User: The target is an ABM domain-containing protein from Actinomycetota: MAGFVQIIEMKTSRYDEVDKLTDEWRAQTQGRRATGRAMVTKDRDTPNTYVVVVEFPSHEAAMKNNDLPETAQFAEQMAKLCDAPPTFRNLDLEKVESD

The starting binder is a nanobody: QVQLQESGGGLVQAGGSLRLSCAASGSIKPNLRLGWYRQAPGKQRELVAVIFRDYTYPADSVKGRFTISRDNAKNTVYLQMDSLRPEDTAVYYCNAATPLGFFEQYWGQGTQVTVSS

Modelled complex:
């Protein structure tokens, strides 16, 4: 039951390194971080642009990931791999429709 | 709760320099991402510079001219602005945010910088 969605935009020519860094953070924080489905997408029209859609049970659950001791270094290292700091949109889930 | 107070704005001639300061007080969490934004009349607020741990980022429009730094003992972040141009005229805002996701953000009230030709 996802109630909160975060959109993360990254501009990077080094996505494979970002991906590895993310895998390491996920392994280090297993069992302690908020969990949810993540969809990694690459923009078809804008080069080196990735948009990640992450689902969380709630905003509070997602916010607690910043309390994990590994997260500050992860955020720093991710930013260093990008052309500019990643951007974030914090969205409350209003409705889910499916066919 | 974090309070941010900017200082150091003012009127300066093109080519001149200013140093902005932002003092943070209150319940300051470790590892806050600190930054400066600006808003010129009729324009959207835009990012100027970020500092977080060992990471720093100046926006392209100010790269080479503006430098962000901090003094952790004083809970203060600085923006050194050199080679100022009339286009840098704006209200400058200090910002603090949680680094992954910006779930908590704090803003100062802003300080006016005016660059005359």
């Amino acid at each position: 039951m996802a109630g909160f969605v975060q959109i993360i935009e990254m501009k990077t020519s080094r996505y494979d390194e970002v991906d590895k860094l993310t895998d390491e953070w996920r392994a280090q924080t297993q069992g302690r971080r908020a969990t949810g489905r993540a969809m990694v997408t690459k923009d078809r029209d804008t080069p080196n642009t990735y948009v990640v859609v992450v689902e969380f049970p709630s905003h509070e659950a997602a916010m607690k990931n910043n309390d994990l001791p590994e997260t500050a270094q992860f955020a720093e290292q991710m930013a260093k791999l990008c052309d500019a700091p990643p951007t974030f949109r914090n969205l409350d889930l209003e409705k889910v429709e499916s066919d | 709760q974090v309070q941010l107070q900017e200082s150091g704005g003012g009127l300066v001639q093109a080519g001149g320099s200013l140093r902005l300061s932002c003092a943070a007080s209150g319940s300051i969490k470790p590892n806050l991402r600190l930054g400066w934004y600006r808003q010129a009349p009729g324009k959207q607020r835009e990012l100027v510079a970020v500092i977080f741990r060992d990471y720093t980022y100046p926006a392209d429009s100010v790269k080479g001219r503006f430098t962000i730094s901090r003094d952790n003992a004083k809970n203060t972040v600085y923006l050194q602005m050199d080679s100022l141009r009339p286009e840098d005229t704006a209200v400058y805002y200090c910002n603090a945010a949680t680094p992954l996701g910006f779930f908590e953000q704090y803003w100062g009230q802003g300080t006016q910088v005016t660059v005359s030709s």

Where do they meet?

Reply: The nanobody's CDR2 lies along the target helix bearing A72, E76 and K80, reaching the loop at P85. CDR3 sits between target helix residues such as H59 and M63 and strand residues F4, F88 and N90. Numbering is sequential along each chain, without an antibody scheme. All structures and outcomes here are a model's predictions, plausible but unverified by experiment.

User: With that design as the baseline, what does R53L do?

Reply: It underperforms badly in silico. Binder R53 lies against target A72 and Q73 and forms a salt bridge with E76. Leucine cannot pair with that charge, which may contribute, but the variant has no reliable pose to inspect.

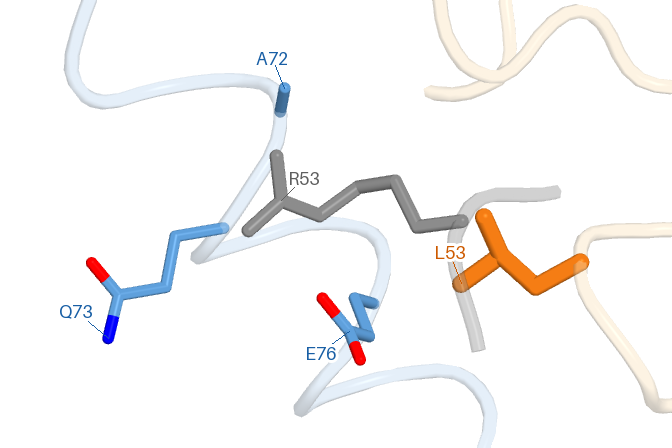
R53L near target A72, Q73 and E76, with the old side chain gray, the new one orange and target residues blue. Throughout, dashed lines are the polar contacts of just the one model drawn; the text counts only contacts that most of the models share.

User: And N31F+P99Q?

Reply: The calculation strongly disfavors it, leaving its placement uncertain. Binder N31 meets target A72, while P99 grazes N66, A75 and F88. Added bulk or lost loop rigidity could be responsible.

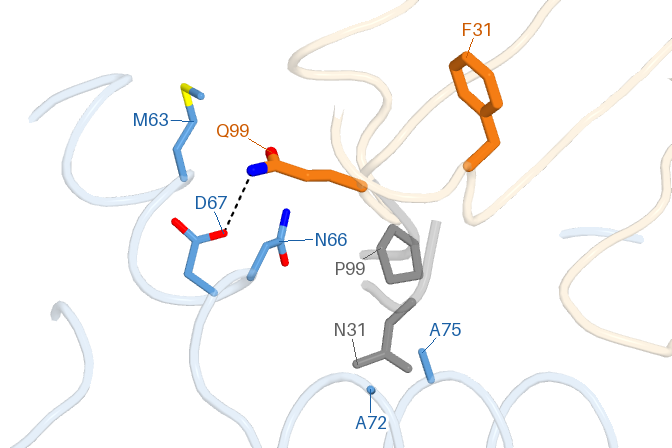
N31F+P99Q near target N66, A72 and A75.

User: How does Y57K+F103L fare?

Reply: This pair underperforms in silico. Binder K57 gives up tyrosine's contact with target A84, keeps P85 and hydrogen-bonds to the D83 backbone. L103 stays among target F4, H59, A62 and M63 and gains a backbone hydrogen bond to H59, but loses Q6 and N90. Neither mutation can be blamed alone.

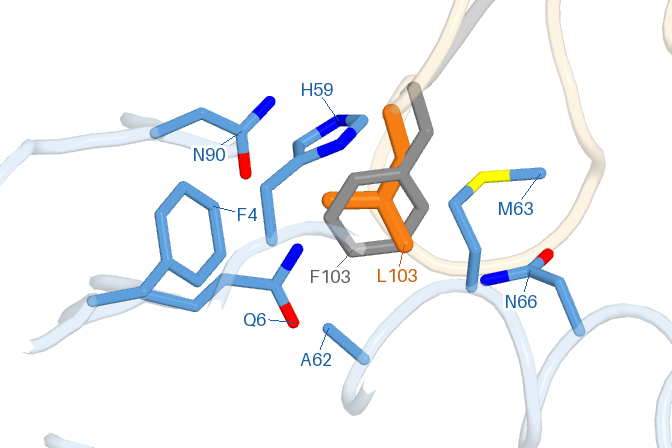
F103L among target F4, H59, A62 and M63.

User: What about Y55K+G101N?

Reply: It is heavily disfavored, with no dependable pose. Binder Y55 covers target A79, K80 and P85, so lysine would bring like charges together. G101 hydrogen-bonds through its backbone to target N90, where a side chain might not fit.

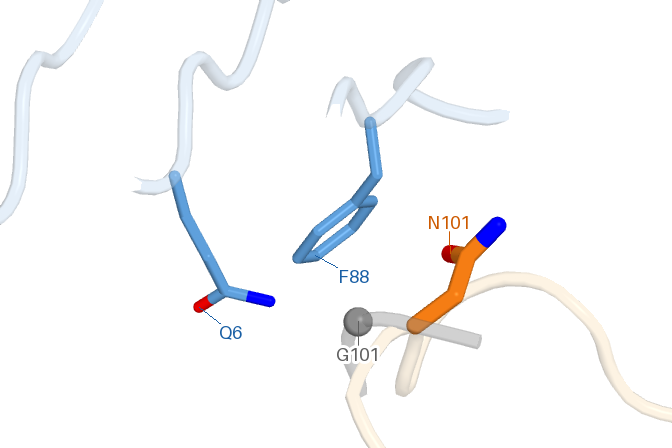
G101N beside target Q6 and F88.

User: What happens with R53K+P99T?

Reply: It underperforms by a wide margin, and the model cannot place it reliably. Lysine keeps the positive charge facing target E76 but is shorter than arginine, while threonine loosens CDR3. Preserving charge is not enough in this pair.

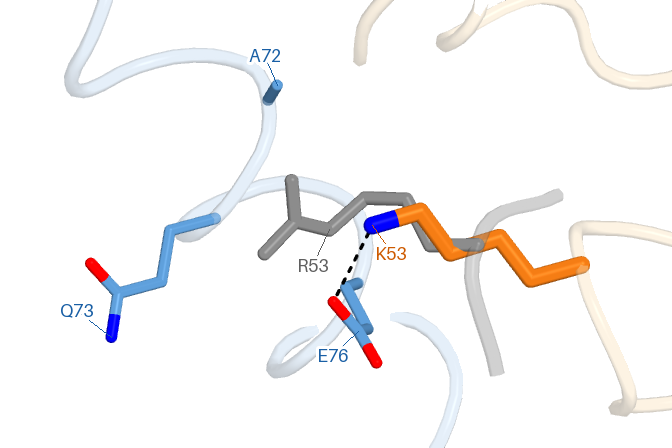
R53K facing target A72, Q73 and E76.

User: And R33E+Y55T?

Reply: The calculation strongly disfavors this pair and settles on no pose. Binder R33, which only brushes target P85, reverses charge, and threonine probably covers less of target A79, K80 and P85 than Y55 does.

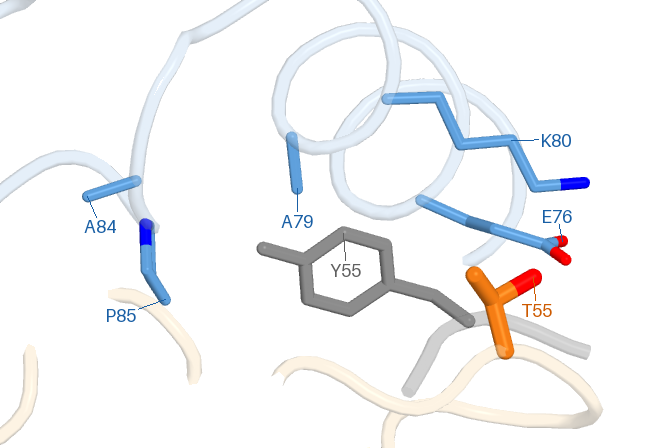
Y55T, laid onto the earlier design's pose, near target A79, K80 and P85.

User: What does L34M+T98P give?

Reply: It outperforms the baseline in silico and replaces it. Binder P98 rests against target N66, which threonine only skims, and binder K29 gains a salt bridge with target D67. Position 34 makes no lasting target contact either way. Proline may steady CDR3, though its contribution is not isolated.

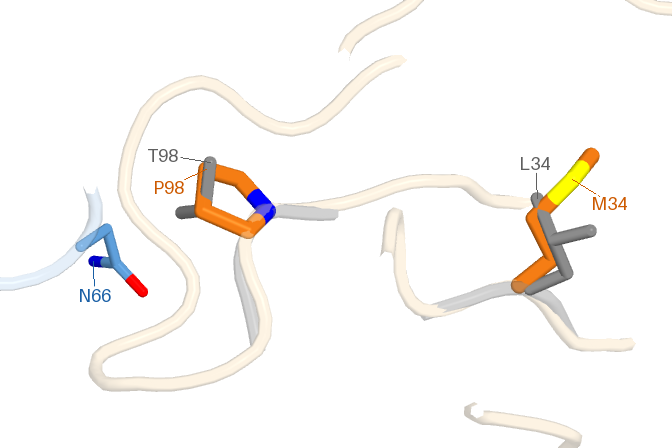
L34M+T98P, with target N66.

User: How about D54H+F103M?

Reply: It underperforms severely, without a trustworthy pose. Histidine removes a negative charge near target E76, but binder D54 also hydrogen-bonds to E76 through its backbone. Flexible methionine replaces the ring nestled among target F4, H59 and M63. Either change could be at fault.

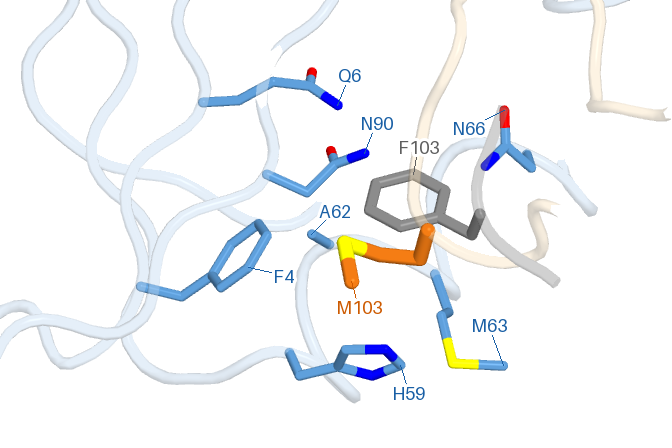
F103M among target F4, H59 and M63.

User: What about R53L+F103L?

Reply: This variant is sharply disfavored, and its position is unresolved. It removes the salt bridge to target E76 while shrinking the side chain beside target F4 and M63, possibly weakening both loops' predicted hold.

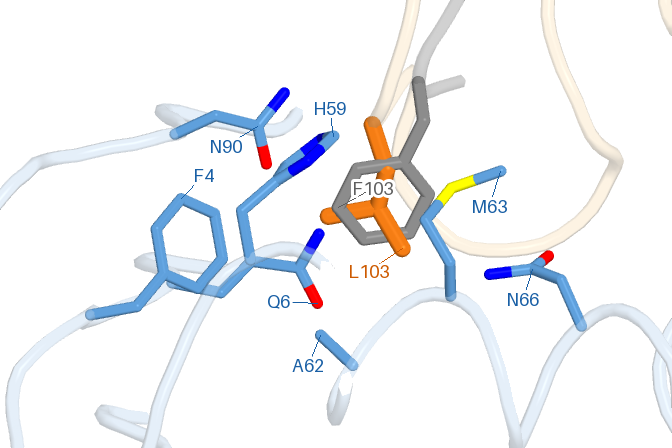
F103L near target F4, H59, A62 and M63.

User: And F52H+F102G?

Reply: The calculation disfavors it. The more polar binder H52 keeps target A72 and E76 but loses A75, and G102 gives up the ring's contact with target F88. Binder G101 also loses its hydrogen bond to N90, and F103 leaves A62 and M63. New contacts elsewhere apparently fail to compensate.

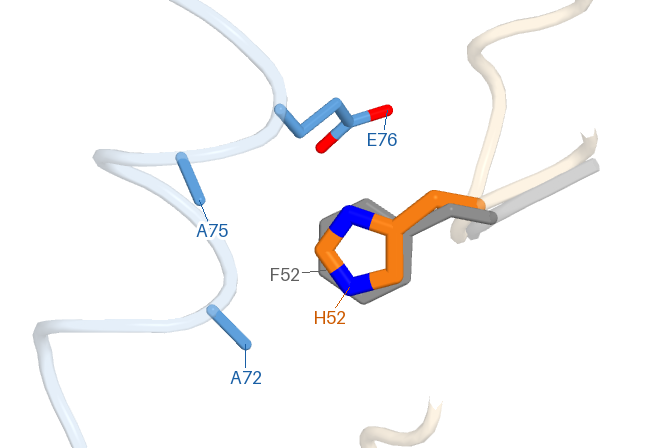
F52H beside target A72, A75 and E76.

User: What does F52L do?

Reply: It is favored by the calculation and becomes the baseline. Binder L52 keeps target A75 and E76 while releasing A72. Leucine may fit the helix more comfortably than a ring, though contacts alone do not explain the gain.

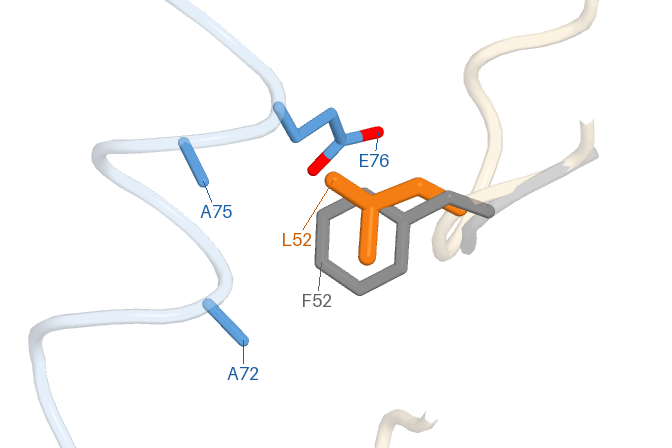
F52L against target A72, A75 and E76.

User: How does L52F+R53Y compare?

Reply: It greatly underperforms in silico, with no credible pose. Binder F52 has a defined pose in the previous baseline, so suspicion falls on Y53, a bulky, neutral replacement for the arginine paired with target E76.

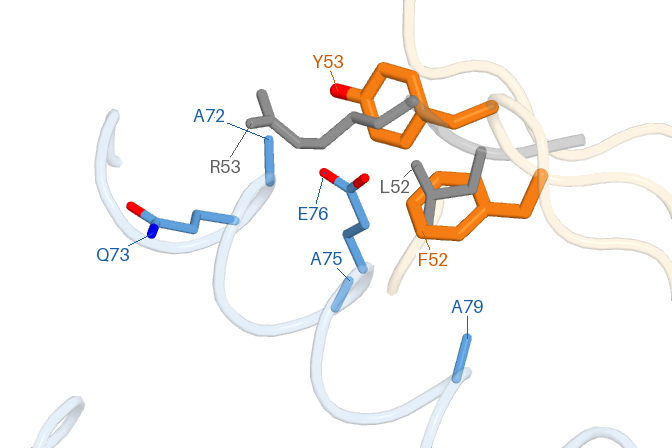
L52F+R53Y along target A72, Q73, A75 and E76.

User: And L52V?

Reply: Valine is strongly disfavored. It still touches target A75 and E76, but binder Y55 trades target P85 for E76, and binder L100 trades A75 for W25. The shorter, beta-branched side chain may seat the loops differently.

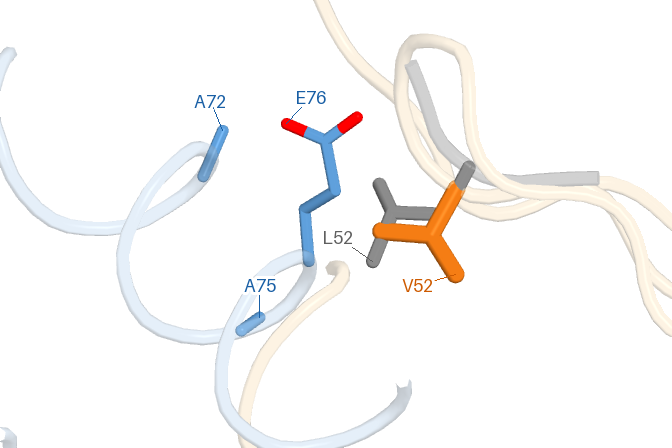
L52V beside target A72, A75 and E76.

User: What about R53L+F102T?

Reply: It comes out about level in silico, so the baseline stays. Binder L53 touches target A72, Q73 and E76 without a salt bridge. T102 loses target F88 and the backbone hydrogen bond to N90, and binder F103 loses F4. The bridge thus seems dispensable in this background, for reasons the contacts do not reveal.

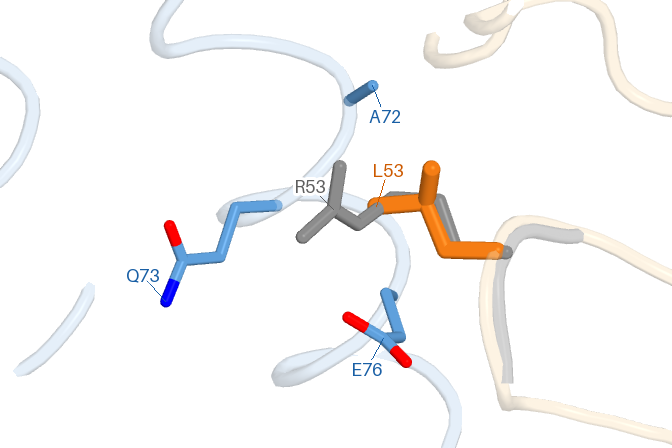
R53L against target A72, Q73 and E76.

User: How does R33W+F103L fare?

Reply: It outperforms in silico and is carried forward. Where arginine only brushes target P85, binder W33 lies against both A79 and P85, a nonpolar patch suited to a broad ring. L103 keeps its target contacts except Q6. Binder P99 gains target T71 and L100 trades A75 for W25, while K29 loses its salt bridge and E104 leaves M63. Tryptophan plausibly helps, but neither mutation is isolated.

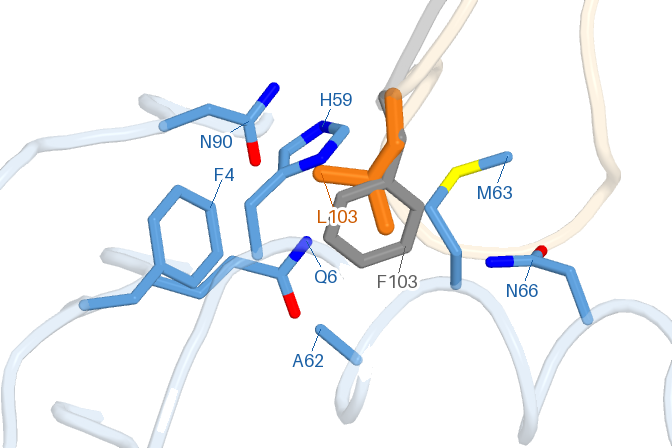
F103L among target F4, H59, A62, M63 and N90.

User: And Y57E+P99Y?

Reply: The calculation disfavors it by a large margin. Binder E57 keeps target P85 but loses A84, and Y99 keeps N66 but loses T71 and A72. Binder W33 and P98 lose their contacts too, suggesting a wider shift that the restored K29 salt bridge does not offset.

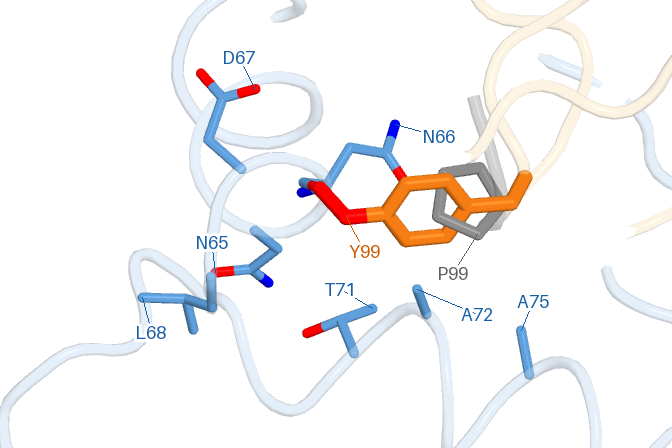
P99Y near target N66, T71 and A72.

User: What does Y55I+G101I do?

Reply: It underperforms markedly and cannot be placed with confidence. Isoleucine is hydrophobic but lacks the flat ring that binder Y55 lays over target A79, K80 and P85. At 101 it may crowd the backbone's approach to target N90.

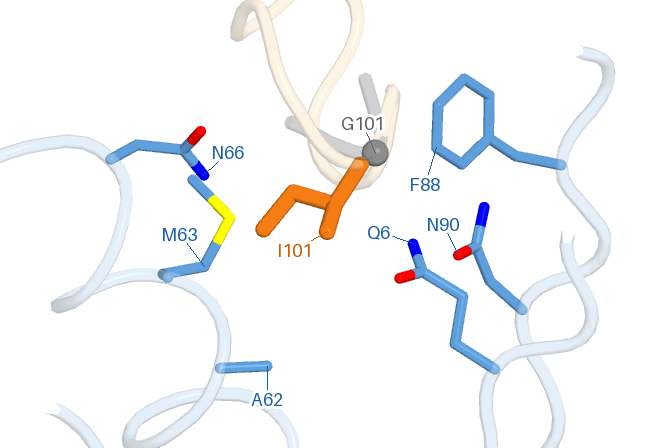
G101I near target Q6, F88 and N90.

User: How about N31S+Y55K?

Reply: It is strongly disfavored, with no clear pose. Serine shortens the binder side chain touching target A72, and lysine again replaces the ring beside target K80. Every Y55 replacement fares poorly, though always alongside another mutation.

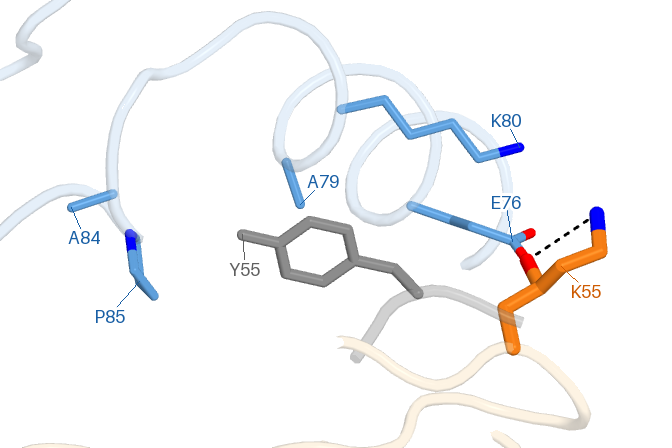
Y55K near target A79, K80 and P85.

User: Which design is best overall?

Reply: The one carrying R33W+L34M+F52L+T98P+F103L, which far outperforms the start in silico and has a confidently predicted interface: QVQLQESGGGLVQAGGSLRLSCAASGSIKPNLWMGWYRQAPGKQRELVAVILRDYTYPADSVKGRFTISRDNAKNTVYLQMDSLRPEDTAVYYCNAAPPLGFLEQYWGQGTQVTVSS

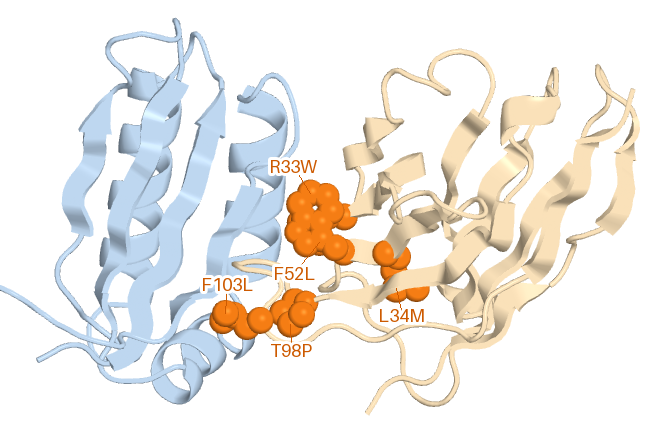
The final complex, with the target pale blue, the binder pale orange and side chains that differ from the start as orange spheres.

User: What does this target want from a binder?

Reply: The predictions favor aromatic cover over target A79, K80, A84 and P85, supplied by binder W33, Y55 and Y57. Against target A75 and E76, they prefer leucine at binder 52 to phenylalanine or valine. Arginine at 53, paired with target E76, is the safest choice, although leucine is tolerated in one background.

In CDR3, they favor prolines at 98 and 99 beside target N66, and glycine at 101, its backbone bonded to N90. Hydrophobic L100 reaches target W25, F74 and F88, while leucine or phenylalanine at 103 fills the space by F4, H59 and M63.

They argue against shortening 52 to valine and, less firmly because the evidence comes from paired mutations, against replacing P99, adding a side chain at 101, or exchanging the tyrosines at 55 and 57 for charged or smaller residues.